A binder for this site on 2-amino-4-hydroxy-6-hydroxymethyldihydropteridine diphosphokinase, from Candidatus Aerophobetes, had to cover exposed hydrophobic side chains while accommodating the charges among them. Leucines, isoleucines and a tryptophan offered packing surface, but the neighboring arginines and glutamates would be costly to bury without partners. Every structure and binding outcome here was predicted by computation, and none was measured.

Target sequence: MKDQSILRIFFLKMIDVYIALGTNRGSRLDNIRLALERLRKTVVVEKISSLYLTQPVDIKGGWFINCVIKARTDKDPLQLLNCLMQIEKRMGRIRGEREKRTIDLDLLFYGEKIIKKKTLTIPHPRLHQRRFVLVPLAEINSQLKHPVFEKTIADLLRELQDFHEVEKIEQPISN

Starting nanobody: DVQLQASGGGSVQAGGSLRLSCVASQNVSTFEFMGWYRQVPGSQRERVALILGDRNIYAGSVEGRFTISRDNAKNSIYLQMNNLKPEDSAVYYCRALKYDDYWGQGTQVTVSS

Numbering runs sequentially along each chain, not by an antibody scheme. All mutations were in the binder, and each step was compared with the current lead, initially the starting nanobody.

## Step 1: E32V+L52S+R55K

In CDR1, Glu32 formed a salt bridge with target Arg28. In CDR2, Leu52 and Arg55 rested against target Leu29, with Arg55 also pairing with target Glu170 near target Arg33. The calculation strongly disfavored the variant and found no reliable pose. Losing both a charge pair and leucine's hydrophobic bulk may have been responsible.

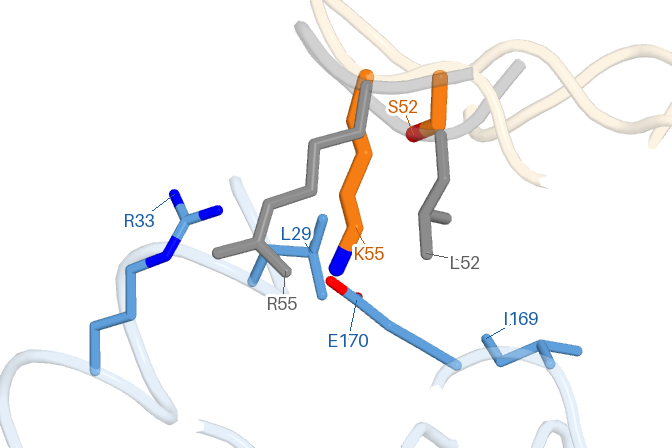
R55K and L52S are overlaid on the earlier pose, with old side chains gray, new ones orange, and target Leu29, Arg33 and Glu170 blue. The close-ups each come from a single predicted structure, whose polar contacts are dashed; only those that persist from model to model count as bonds in the text.

## Step 2: L97V+Y99L+D101K

In CDR3, Leu97 touched target Leu53 and Trp63, Tyr99 met target Gly62, and Asp101 lay against the same tryptophan. This set came out behind in the prediction, its placement uncertain. The smaller residues at 97 and 99 perhaps covered the patch less well.

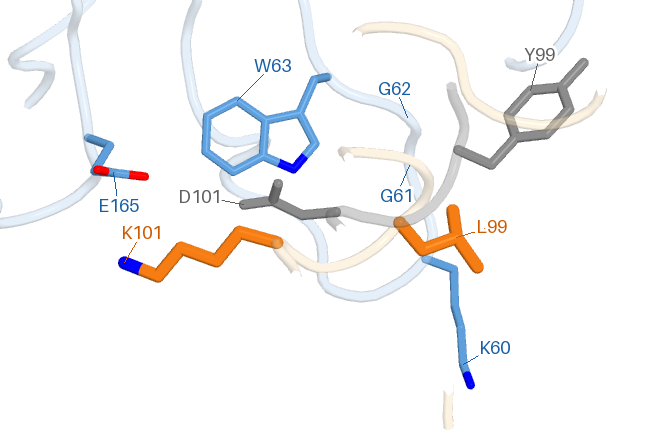
Y99L and D101K are shown with target Lys60, Gly62, Trp63 and Glu165.

## Step 3: L52I+L97R+D101I

Leu52 covered target Leu29, while Leu97 and Asp101 shared target Trp63. The prediction put the variant far behind, without a dependable binding mode. Placing arginine's charge on a hydrophobic patch was one plausible cost.

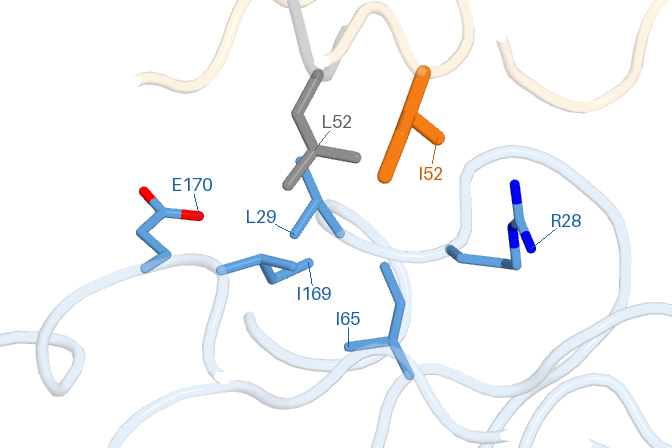
L52I appears among target Arg28, Leu29, Ile65 and Ile169.

## Step 4: E32M+L50P+D100E

Glu32 paired with target Arg28, whereas Leu50 and Asp100 only grazed target Ile169 and Lys60, respectively. The combination was heavily disfavored, and no trustworthy complex emerged. Proline, which lacks a backbone hydrogen-bond donor, may have disturbed the strand supporting CDR2.

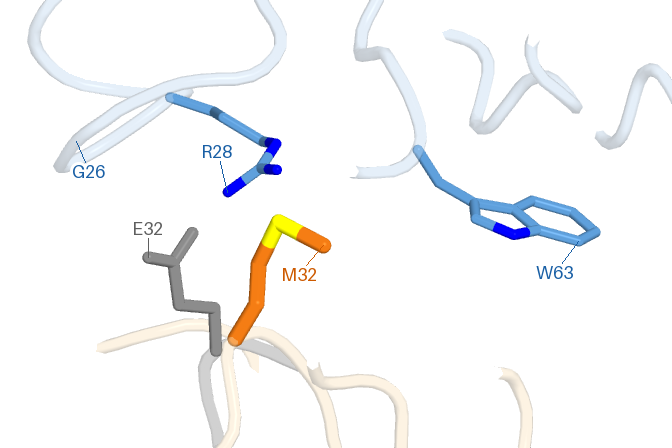
E32M is laid onto the earlier pose beside target Gly26, Arg28 and Trp63.

## Step 5: E32D+F33R+L50I

These mutations shortened the acid facing target Arg28, replaced the ring on target Leu53, and reshaped the leucine near target Ile169. The design fell far behind in the prediction and could not be placed reliably. Arginine was probably a poor partner for the target's leucine, though aspartate's shorter reach could also have mattered.

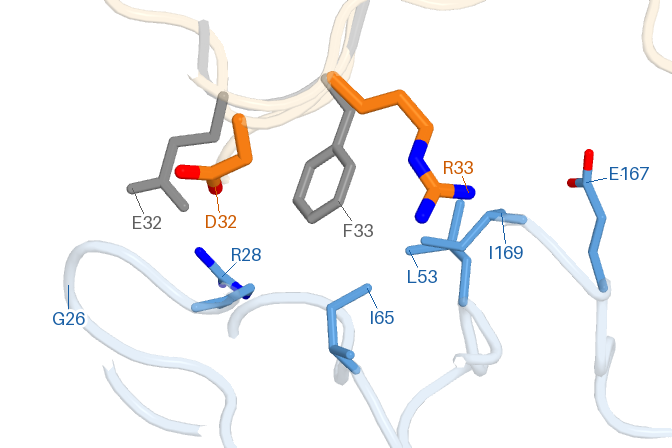
F33R and E32D are superimposed on the earlier pose near target Arg28, Leu53 and Ile65.

## Step 6: F33Y+R55Y+R95W

Phe33 contacted target Leu53, Arg55 paired with target Glu170, and Arg95 in CDR3 bridged target Glu165 and Glu167. The calculation disfavored this trio by a wide margin, leaving its pose unresolved. Removing both arginines likely deprived the target's acidic stretch of countercharges.

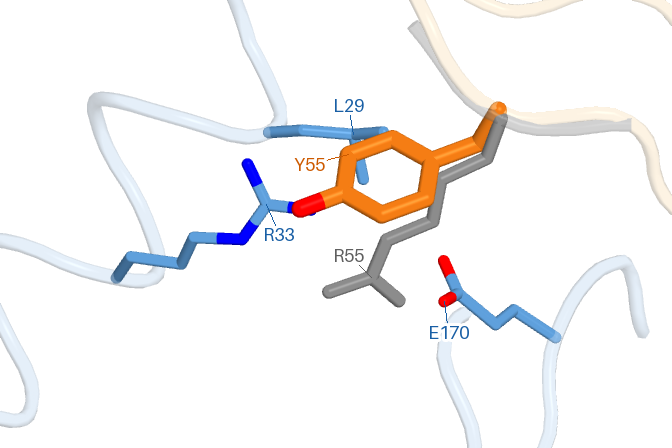
R55Y is overlaid on the earlier pose with target Leu29, Arg33 and Glu170.

## Step 7: D54S+R55M+I57L

Within CDR2, Asp54 had no lasting contact, Arg55 met target Leu29 and Glu170, and Ile57 lay across target Ile169 and Glu170. The variant came out behind, with no clear predicted orientation. Methionine would remove repulsion from target Arg33, but perhaps that did not repay the lost salt bridge.

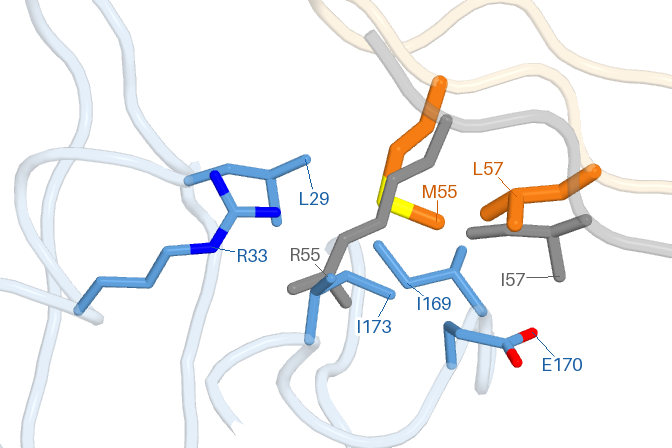
R55M and I57L are shown beside target Leu29, Arg33, Ile169 and Glu170.

## Step 8: L50M+I57P+R95Y

Leu50 and Ile57 bordered target Ile169, and Arg95 engaged target Glu165 and Glu167. The calculation sharply disfavored the replacements and gave no credible arrangement. Either the missing positive charge or proline's backbone constraint could have accounted for this.

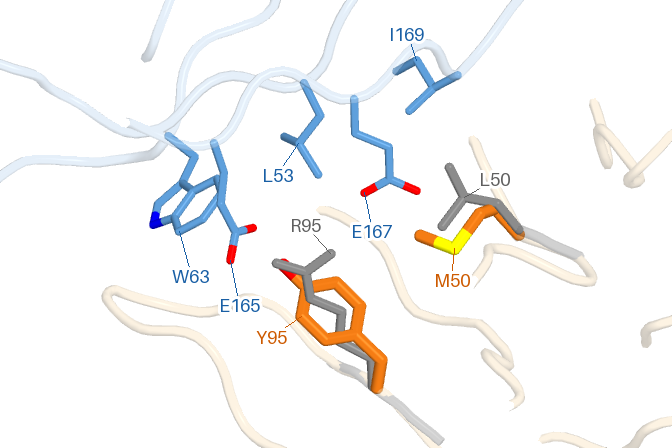
R95Y and L50M are laid onto the earlier pose near target Glu165, Glu167 and Ile169.

## Step 9: R55K+L97S+D101Y

Arg55 reached target Leu29 and Glu170, while Leu97 and Asp101 leaned on target Trp63. In the prediction this design finished behind, its contacts uncertain. Lysine preserved the charge, so the small, polar serine at 97 seemed the likelier liability.

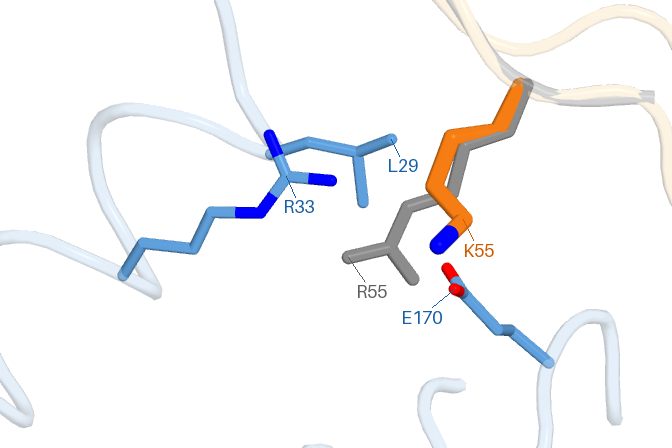
R55K is superimposed on the earlier pose with target Leu29, Arg33 and Glu170.

## Step 10: F33L+L52K+I57M

Phe33, Leu52 and Ile57 touched target Leu53, Leu29 and Ile169, respectively. Changing all three was strongly disfavored by the calculation, and no convincing pose remained. Lysine may have brought an unwelcome charge to the target's Leu29, next to its Arg28.

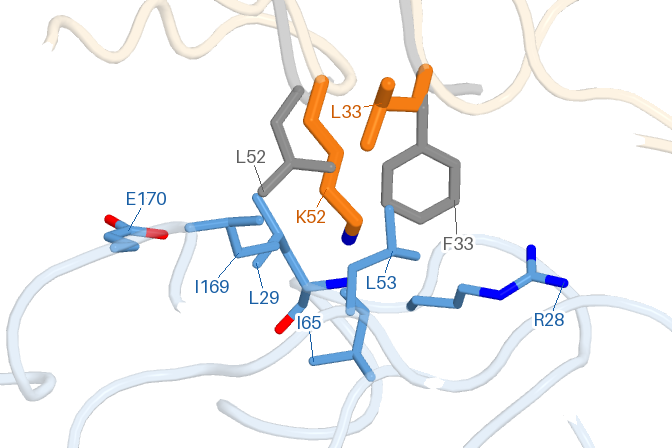
L52K and F33L are overlaid on the earlier pose among target Arg28, Leu29, Leu53 and Ile65.

## Step 11: M34I+L97I+Y99R

Met34 in CDR1 made no persistent contact, Leu97 spanned target Leu53 and Trp63, and Tyr99 sat on target Gly62. The variant came out ahead in the prediction and became the current lead.

Ile34 still had no regular partner, Ile97 kept target Trp63, and Arg99 brushed target Lys60, Gly61 and Trp63. Elsewhere, binder Phe33 gained contact with that tryptophan, and framework Arg47 settled against target Ile169, hydrogen-bonding to its backbone. The benefit may therefore have come indirectly, through a shift in how the nanobody sat, but no single mutation could be credited.

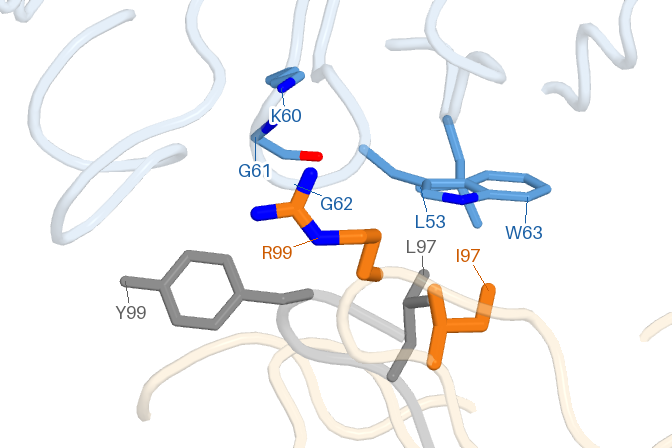
Y99R and L97I appear with target Leu53, Lys60, Gly61, Gly62 and Trp63.

## Step 12: R55K+R95N+R99Q

In the new lead, Arg55 lay on target Leu29, Arg95 paired with target Glu165 and Glu167, and Arg99 skimmed the target loop around Gly61. The prediction left this variant far behind, with no assured placement. Like tryptophan and tyrosine before it, asparagine at 95 could not form salt bridges, suggesting that the charge mattered.

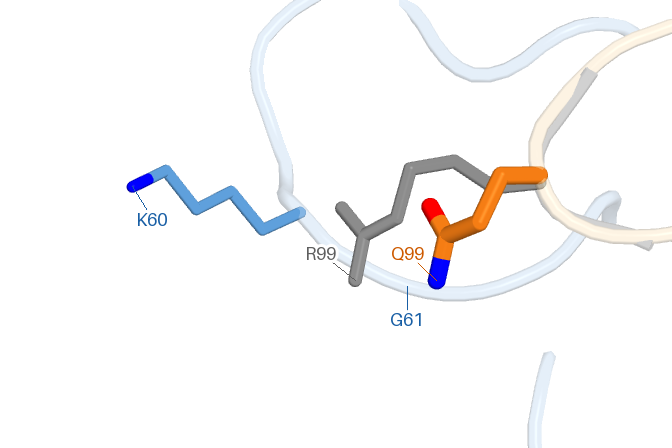
R99Q is laid onto the earlier pose beside target Lys60 and Gly61.

## Step 13: L50F+I97V+D101H

Leu50 now pressed against target Ile169, and Ile97 and Asp101 touched target Trp63, the aspartate lying near the like charge of target Glu165. The set was heavily disfavored by the calculation.

Phe50 and Val97 retained their partners, and His101 hydrogen-bonded to target Glu165. However, binder Phe33 lost target Arg28 and Trp63, and binder Arg47 lost its hydrogen bond to the target backbone. The altered side-chain sizes may have unseated the wider interface, outweighing one new bond.

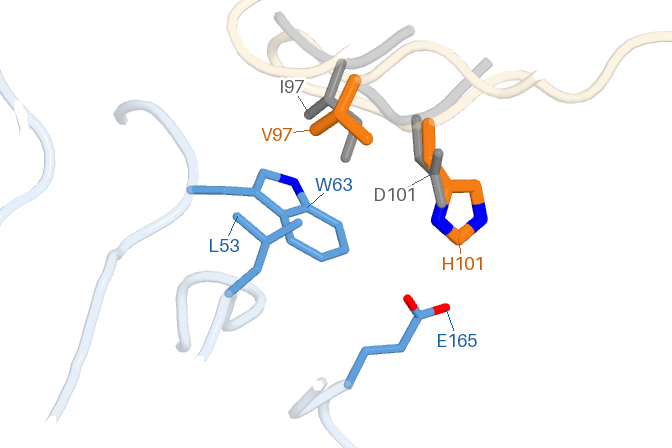
D101H and I97V are shown with target Leu53, Trp63 and Glu165.

## Step 14: E32M+F33M+D101S

Glu32 paired with target Arg28, and Phe33 touched target Arg28, Leu53, Trp63 and Ile65. Asp101 sat on target Trp63 near target Glu165. The calculation favored this combination, which was carried forward as the current lead.

Met32 lay against target Arg28 and Trp63, while Met33 only grazed target Leu53, which binder Ile97 now reached. Ser101 kept the tryptophan contact, and binder Arg47 lost a salt bridge to target Glu167. New packing and relief of acid-to-acid repulsion plausibly outweighed the losses. E32M had also appeared in step 4, a reminder that a combination's outcome need not describe each member.

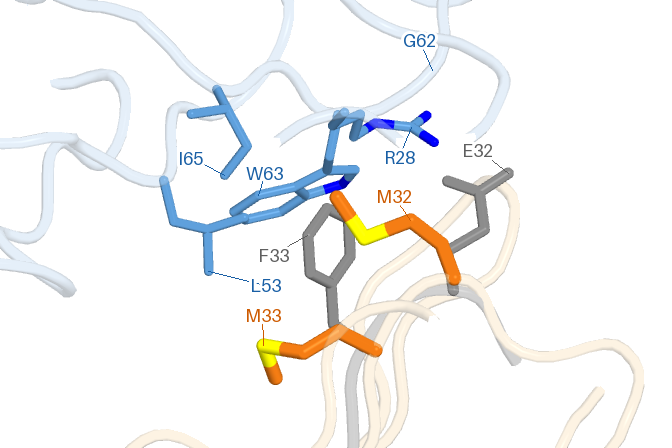
E32M and F33M appear among target Arg28, Leu53, Trp63 and Ile65.

## Step 15: L52P+R55Y+I97F

Leu52 covered target Leu29 and Ile65, Arg55 shared target Leu29, and Ile97 spanned target Leu53 and Trp63. The result came out far behind in the prediction, without a reliable complex. Proline may have distorted CDR2, or the new rings may have crowded the interface.

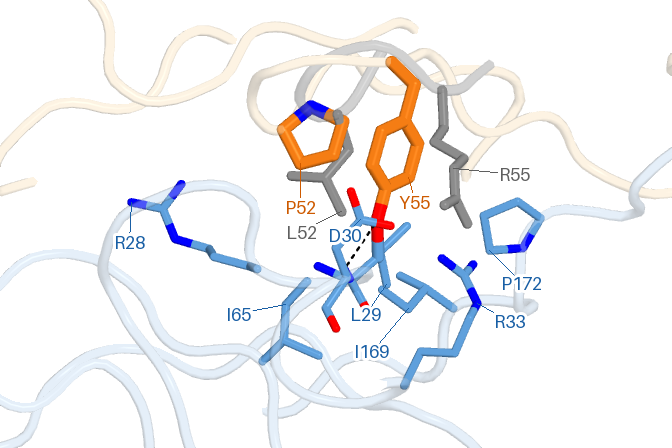
R55Y and L52P are shown near target Leu29, Asp30, Arg33 and Ile65.

## What the predictions favored

The best design came from step 14 and carried E32M+F33M+M34I+L97I+Y99R+D101S. It came out far ahead of the start in the prediction, with an interface modelled at moderate confidence.

Final sequence: DVQLQASGGGSVQAGGSLRLSCVASQNVSTFMMIGWYRQVPGSQRERVALILGDRNIYAGSVEGRFTISRDNAKNSIYLQMNNLKPEDSAVYYCRAIKRDSYWGQGTQVTVSS

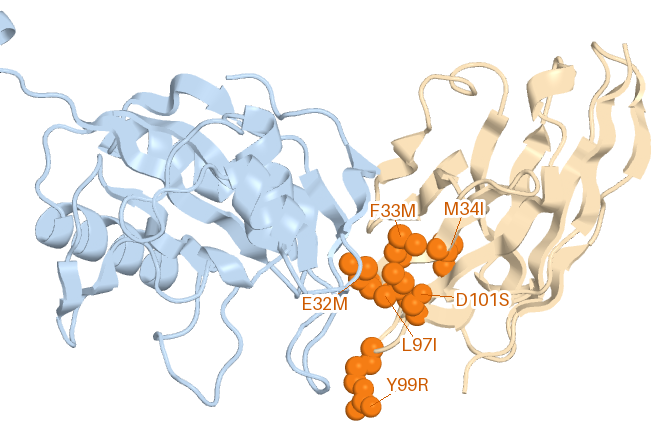
The final complex is shown with the target pale blue, the binder pale orange, and side chains that differ from the start as orange spheres.

The predictions favored aliphatic side chains over the target's hydrophobic patches: binder Ile97 on target Leu53 and Trp63, Met32 on target Arg28 and Trp63, Leu52 on target Leu29 and Ile65, and Leu50 and Ile57 around target Ile169. Target Trp63 also accepted a small, neutral Ser101 and a backbone hydrogen bond with Arg99 of the binder.

Along the target's acidic stretch, the favored designs kept Arg95 paired with target Glu165 and Glu167, while framework Tyr37 and Arg47 hydrogen-bonded to target Glu167 and the backbone of target Ile169, respectively. Binder Arg55 stayed on target Leu29 despite the nearby target Arg33.

The combinations to avoid, by these predictions, replaced Arg95 or Arg55, put proline into CDR2, or placed polar or charged residues at binder positions 33, 52 or 97. Because mutations always came in threes, each of these preferences remained an inference.